Interviewer: The target is an antitoxin Xre/MbcA/ParS-like toxin-binding domain-containing protein, or possibly one domain of it: MSMQDMYLSAFKQEHWDTFVELFDEWYATLPTEWKEEARLRGIPEDIGRVLLCEMKDSALKWIEKKVPALGDQSPASYLETEEGTNALRAAILRMPR

The starting binder is a nanobody of 124 residues: EVQLVESGGGLVQPGGSLRLSCAASGFNFRLSTMSWVRQAPGKGLEWVAVIYLVESLTDYVDSVKGRFTISRDNAKKSLYLQMNSLRAEDTAVYYCARRDTKDYDGFSLENYVRGQGTLVTVSS

Structure prediction before any mutation:
Amino acid sequence: MSMQDMYLSAFKQEHWDTFVELFDEWYATLPTEWKEEARLRGIPEDIGRVLLCEMKDSALKWIEKKVPALGDQSPASYLETEEGTNALRAAILRMPR
Amino acid sequence: EVQLVESGGGLVQPGGSLRLSCAASGFNFRLSTMSWVRQAPGKGLEWVAVIYLVESLTDYVDSVKGRFTISRDNAKKSLYLQMNSLRAEDTAVYYCARRDTKDYDGFSLENYVRGQGTLVTVSS
Repeated sequence: MSMQDMYLSAFKQEHWDTFVELFDEWYATLPTEWKEEARLRGIPEDIGRVLLCEMKDSALKWIEKKVPALGDQSPASYLETEEGTNALRAAILRMPR
Repeated sequence: EVQLVESGGGLVQPGGSLRLSCAASGFNFRLSTMSWVRQAPGKGLEWVAVIYLVESLTDYVDSVKGRFTISRDNAKKSLYLQMNSLRAEDTAVYYCARRDTKDYDGFSLENYVRGQGTLVTVSS
């Protein structure tokens, strides 16, 4: 079972939706330029909301980076499929903070 | 500055229960992943339980599953560990713990900020 499969099996939309809402007020304060760049890079808006709040403009580099918590795959590679995108959501929810 | 103050430890017989509390201050508690870690006599730190920003999302080391329950009260900035069916091997100093910084890449246990701990002794 791959790391993606493990995260996908743990994904629950209810958990993700509750988590993202925690960032609503913070996200409203962020530069429009960051939000637009994430959109142009193809980052789903809900994922972008969390990453931009927590990593600021470093989020854009992290997307391409091989990440040990993702099985040494990049977030960008997860985003190639709908299932991978949900796996990434489950992983982000569980990152240490 | 970050402060974590554990309480609720004590001496209890096997099969007994204890509830640990942790009072937190100096950081955004509701946006922090919180953990309990423990250190048995003569051993290193062992992760016990974690609670994420979504209160219903928790995880435990296998040896305590079904016996321990982690919970949080964001209004009181408090973290709890309900420990039931205690065993001698649960004897340890228990620490409330928080990551000092967000760590999307790292995995070191020594990145935790923790309090002074509370001693739990399980002995007949």

Where do they meet?

Designer: The structures and binding effects are all computed rather than measured, and may be mistaken. Numbering runs sequentially along each chain, with no antibody scheme. The binder's CDR1 and CDR2 loops face helical target residues, including H15, F19, L22, L93 and R94. CDR3 reaches the target's E54, M55 and W62, the loop from K65 to A69, and the tail from M95 to R97.

Interviewer: Each step is compared with the parent sequence, the best design so far. What does S56T do in CDR2, where serine hydrogen-bonds to the target's H15?

Designer: Predicted binding is about the same, so serine stays. Threonine only grazes H15, which suggests that the hydrogen bond contributes little here.

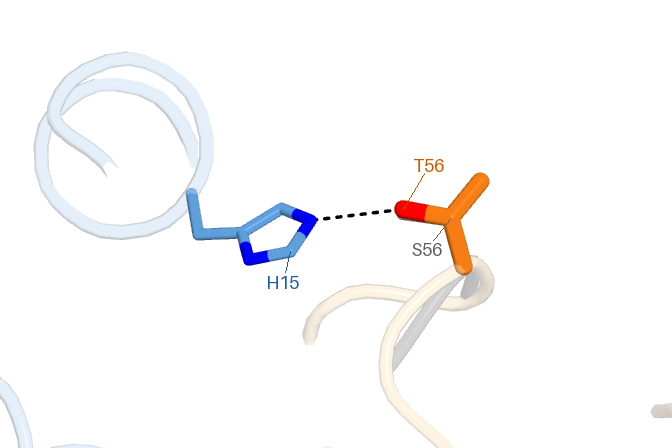
The S56T swap beside target H15, with the old side chain in gray, the new one in orange and the target in blue. Here and below, any dashes link polar atoms that lie close in one sampled model; the discussion ignores those that don't recur across predictions.

Interviewer: In CDR3, Y104 lies against the target's L51, E54, M55, W62 and M95, and hydrogen-bonds to E54 and R97. What about Y104E?

Designer: Affinity is expected to be essentially unchanged, and tyrosine is kept. Glutamate makes no lasting contact, but the binder's F107 picks up the target's A91 and M95, which may offset the loss.

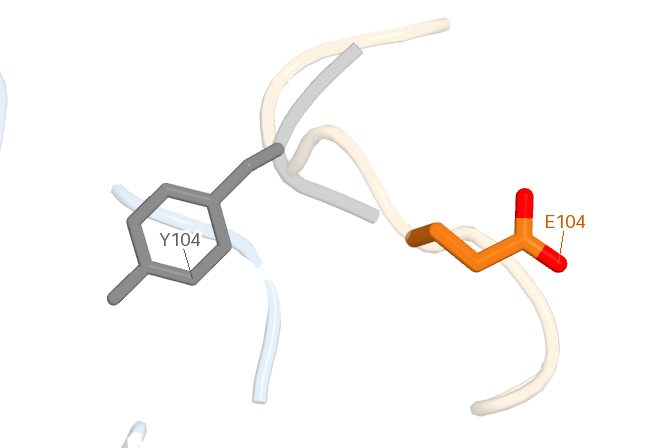
The Y104E swap, with the old binder overlaid on the new pose.

Interviewer: L31 in CDR1 rests on the target's L22. How does L31V fare?

Designer: It is predicted to bind worse, so leucine remains. No reliable pose emerges. Valine is shorter and branches at the beta carbon, next to the backbone, so it may reach L22 less well.

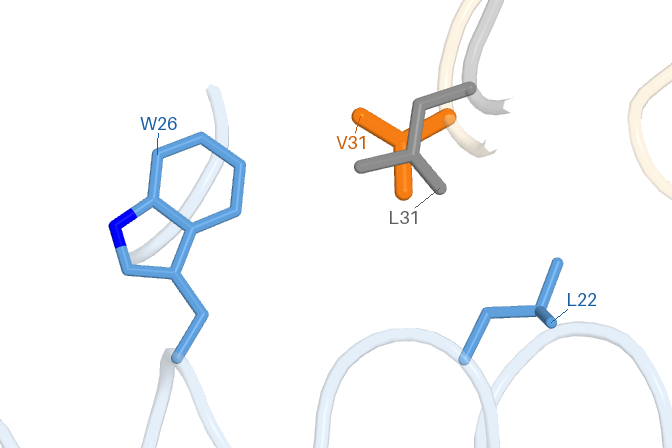
The L31V swap near target L22 and W26.

Interviewer: Its neighbor S32 only brushes the target's R97. What happens with S32D?

Designer: That swap is computed to be unfavorable and is dropped. An acid near arginine might seem attractive, but the binder cannot be placed with confidence, so the contacts offer no explanation.

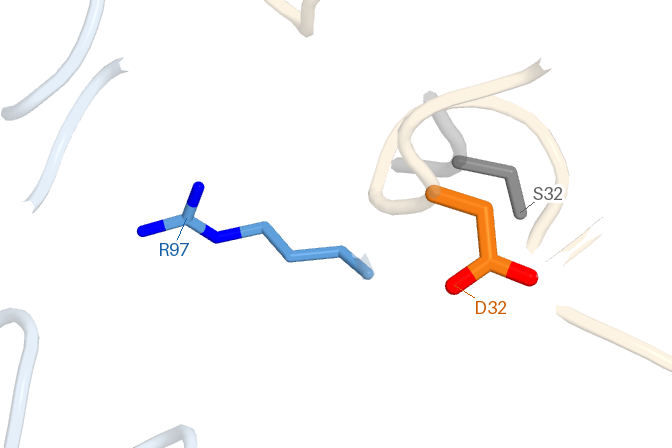
The S32D swap near target R97.

Interviewer: F107 in CDR3 sits against the target's P68 and A69. What does F107M give?

Designer: Little change in predicted affinity, so the parent sequence stands. Methionine holds on to A69 alone, suggesting that the ring's contact with P68 is dispensable.

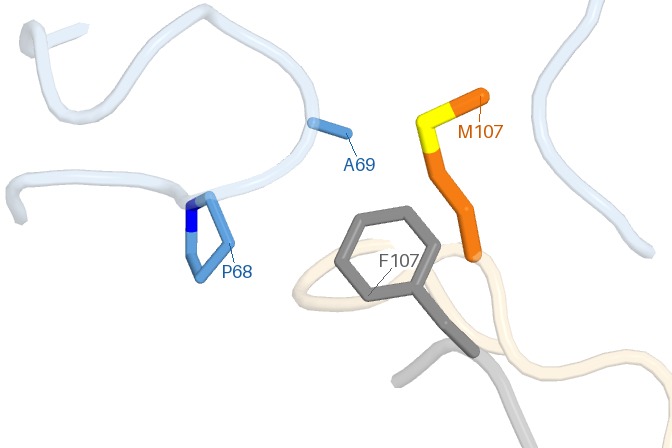
The F107M swap beside target P68 and A69.

Interviewer: And F107A, which cuts that same ring back to a methyl group?

Designer: It too is computed to be roughly neutral, and phenylalanine stays. Alanine has no persistent contact with the target, so this side chain seems to add little in the present parent sequence.

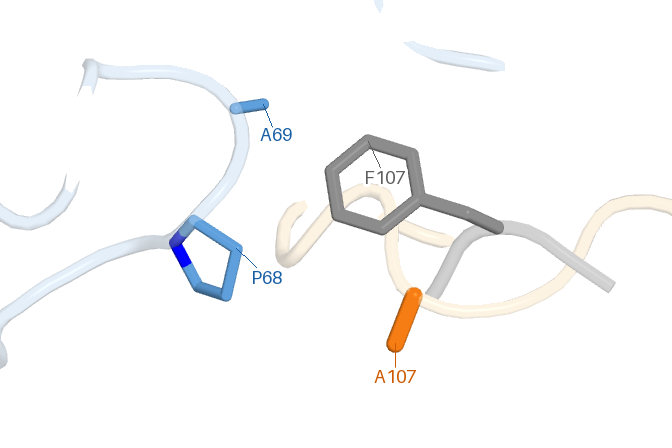
The F107A swap beside target P68 and A69.

Interviewer: Next door, G106 has no stable contact with the target. What about G106N?

Designer: This is expected to enhance affinity greatly, and it joins the parent sequence. Asparagine itself just skims the target's P68 and A69. However, the binder's F107 gains packing against A91 and R94, and its T33 gains a hydrogen bond to the backbone of R97. The binder's Y104 gives up its packing with L51 and W62 and its hydrogen bond to R97. Glycine is very flexible, so asparagine may favor a loop shape that seats F107 better.

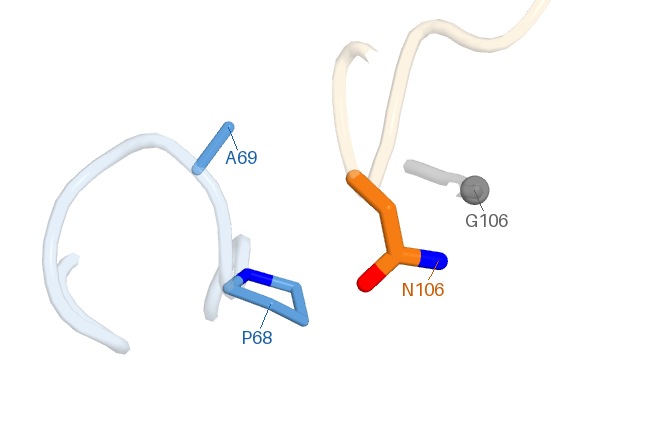
The G106N swap beside target P68 and A69.

Interviewer: F107 now lies among the target's A69, A91, R94, M95 and P96. What does F107M do in this setting?

Designer: Here it is predicted to weaken binding sharply, so the ring stays. Methionine touches only P96. The binder's Y104 recovers some earlier contacts, but hydrogen bonds from binder T33, D103 and Y104 to target R97, P96 and W62, respectively, are lost. The ring probably now fills a site that a flexible chain cannot, so the same swap can mean different things once a neighbor changes.

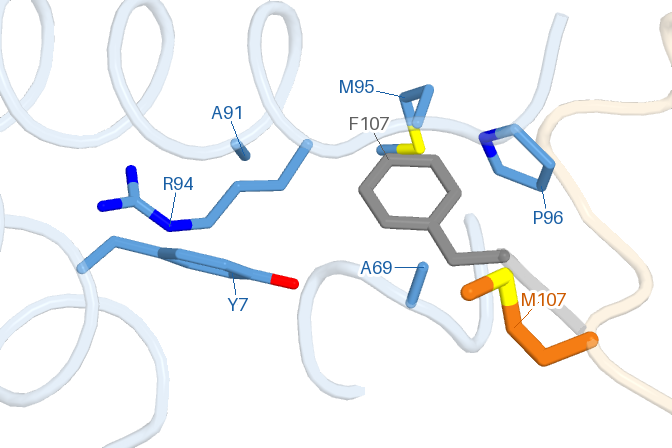
The F107M swap among target Y7, A69, A91, R94, M95 and P96.

Interviewer: D105 in CDR3 has a salt bridge with the target's K65 and a backbone hydrogen bond with A69. How does D105F compare?

Designer: It is predicted to bind far worse and is set aside. Phenylalanine reaches the target's M55, W62 and M95, but lacks those polar links. The binder's K102, D103 and Y104 also lose contacts. The new hydrophobic packing apparently cannot make up for a lost charge pair and a disturbed loop.

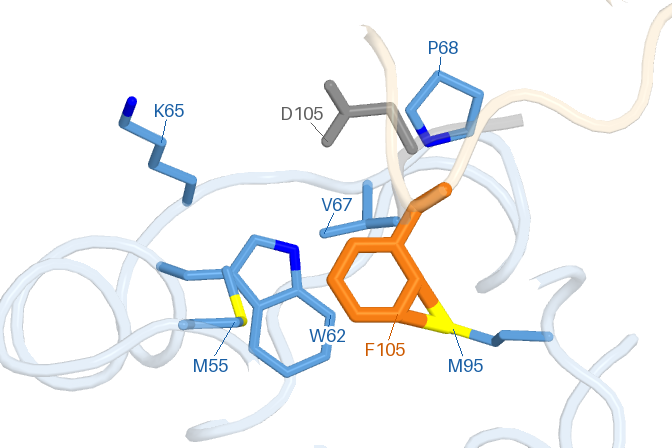
The D105F swap among target M55, W62, K65, V67, P68 and M95.

Interviewer: Y52 in CDR2 leans on the target's R94. What comes of Y52E?

Designer: The swap is computed to be strongly unfavorable, so tyrosine remains. There is no trustworthy pose to inspect. An aromatic ring offers arginine a broad surface to lie on, and an opposite charge may be no substitute for that.

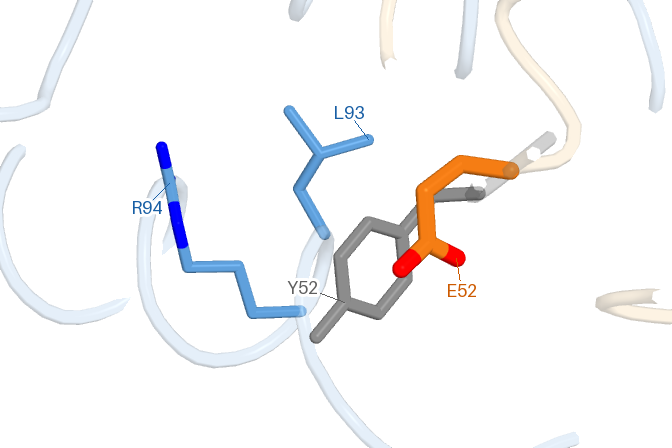
The Y52E swap near target L93 and R94.

Interviewer: L57, also in CDR2, contacts the target's L93 and R94. What about L57M?

Designer: It is predicted to strengthen binding and is carried forward. Methionine keeps both contacts and adds the target's H15. Its longer, more flexible chain plausibly bridges these hydrophobic and aromatic surfaces better.

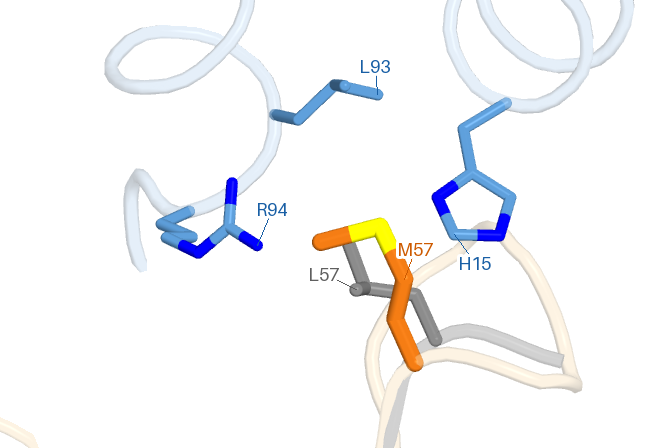
The L57M swap beside target H15, L93 and R94.

Interviewer: In this parent sequence, Y104 packs against the target's E54, M55 and M95, with backbone-mediated hydrogen bonds to E54 and W62. What does Y104K do?

Designer: Lysine is expected to reduce affinity substantially and is not kept. It finds no steady partner, and the pose shifts. The binder's V54 gains the target's T18, but its K102 loses the E54 salt bridge and R97 packing, and its D103 loses the backbone bond to P96. Tyrosine may help anchor the loop as arranged with N106, which was absent when glutamate was tolerated.

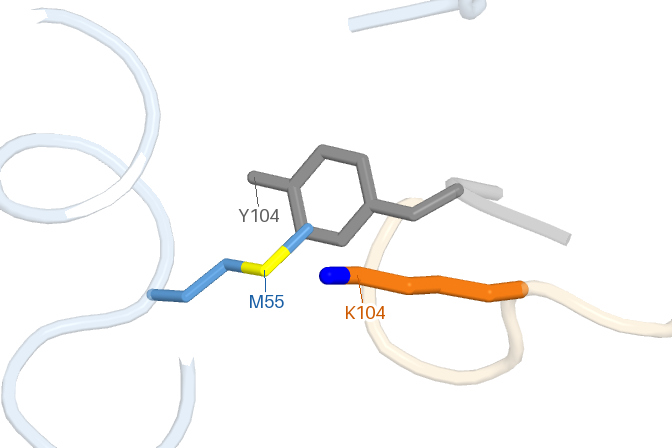
The Y104K swap near target M55, with the old binder overlaid on the new pose.

Interviewer: Back at D105, still paired with the target's K65 and A69, how does D105L fare?

Designer: This step is predicted to weaken binding greatly, so aspartate stays. Leucine settles against the target's W62 and V67. Despite some gains elsewhere, the binder's K102 again lets go of E54 and R97, and its D103 loses the bond to P96. Both hydrophobic replacements point to a preference for a small, charged residue here.

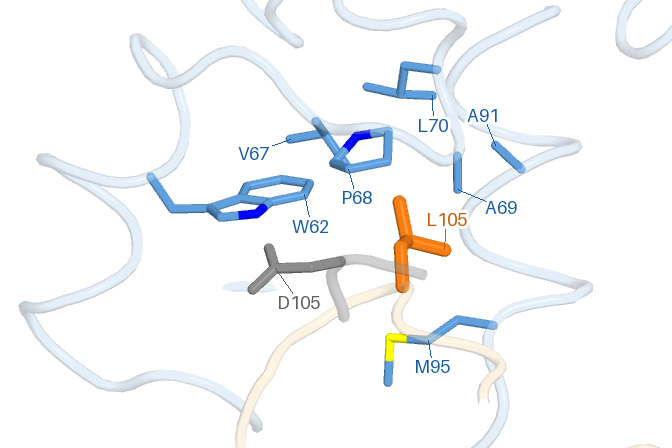
The D105L swap among target W62, V67, P68, A69, L70, A91 and M95.

Interviewer: L31 now touches the target's L22 and W26. What happens with L31I?

Designer: It is predicted to bind much worse and is discarded. The pose is uncertain, as with valine. Isoleucine is the same size as leucine but shares valine's beta branch, so shape is the likelier problem.

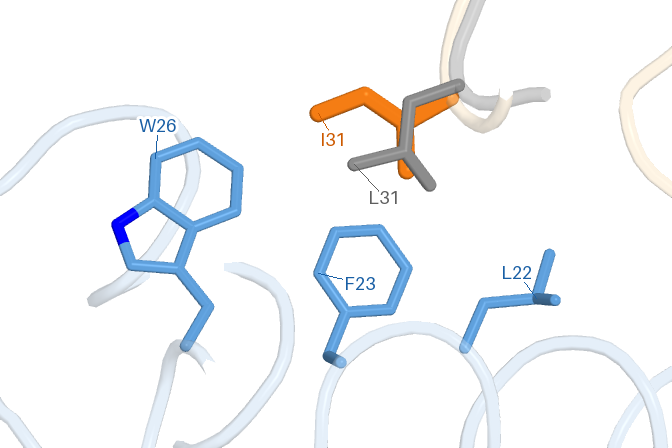
The L31I swap near target L22, F23 and W26.

Interviewer: And L31M, replacing that same leucine against L22 and W26?

Designer: That is computed to be favorable, and it enters the parent sequence. Methionine keeps the target's L22 and trades W26 for F23. An unbranched chain may follow this helical surface more easily, consistent with the results for valine and isoleucine.

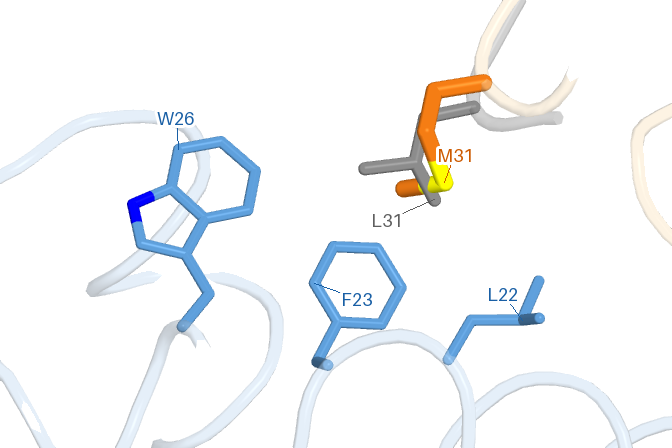
The L31M swap near target L22, F23 and W26.

Interviewer: Y104 currently rests on the target's M55 and M95, and its backbone hydrogen-bonds to W62. What about Y104V?

Designer: Valine is expected to reduce affinity by a wide margin, so tyrosine is retained. The smaller side chain makes no stable contact. The binder's T101 gains the target's R97, but its T33 and S56 lose hydrogen bonds and its K102 loses the E54 salt bridge. As with lysine, the loop containing N106 seems to depend on the ring.

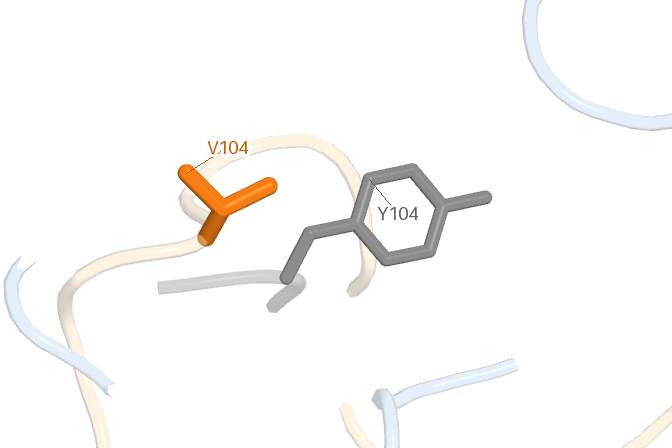
The Y104V swap, with the old binder overlaid on the new pose.

Interviewer: Y52 still lies against the target's R94. What does Y52Q give?

Designer: It is computed to be highly unfavorable and is not adopted. Glutamine only brushes the target's L93, R94 and M95. The binder's T33 gains packing with R97, but its K102, D103 and Y104 lose contacts. Since both a neutral and an acidic replacement do poorly, the missing ring is a likelier cause than charge.

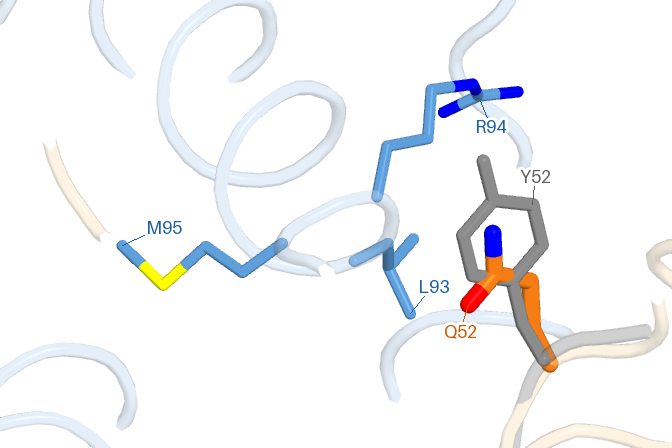
The Y52Q swap near target L93, R94 and M95.

Interviewer: Which design ranks highest overall?

Designer: The one carrying L31M, L57M and G106N, which has a confidently modelled interface and is predicted to bind far better than the start: EVQLVESGGGLVQPGGSLRLSCAASGFNFRMSTMSWVRQAPGKGLEWVAVIYLVESMTDYVDSVKGRFTISRDNAKKSLYLQMNSLRAEDTAVYYCARRDTKDYDNFSLENYVRGQGTLVTVSS

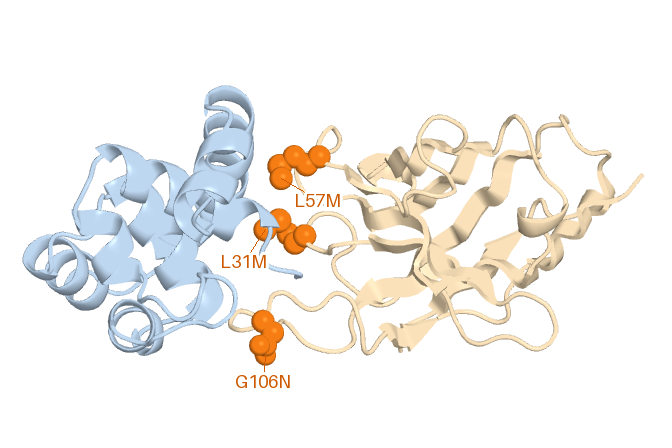
The whole final complex, with the target in pale blue, the binder in pale orange and the side chains that differ from the start as orange spheres.

Interviewer: So what does this target want from a binder?

Designer: In CDR1 and CDR2, the predictions favor flexible hydrophobic chains against the target's helices: methionine at 31 for L22 and F23, and methionine at 57 for H15, L93 and R94. They also favor tyrosine at 52, lying against the target's R94.

In CDR3, they favor asparagine over glycine at 106, probably for the loop shape it supports. With that in place, the preferred residues are tyrosine at 104 against the target's M55 and M95, aspartate at 105 paired with K65, and phenylalanine at 107 among A69, A91, R94, M95 and P96. Backbone hydrogen bonds from the binder's T33 and D103 hold the target's tail, and the D103 bond disappears in several of the unfavorable swaps.

The predictions argue against beta-branched residues at 31, aspartate at 32, glutamate or glutamine at 52, and hydrophobic replacements at 105. Once N106 is present, they also argue against giving up the rings at 104 and 107, even though both look dispensable in the starting design.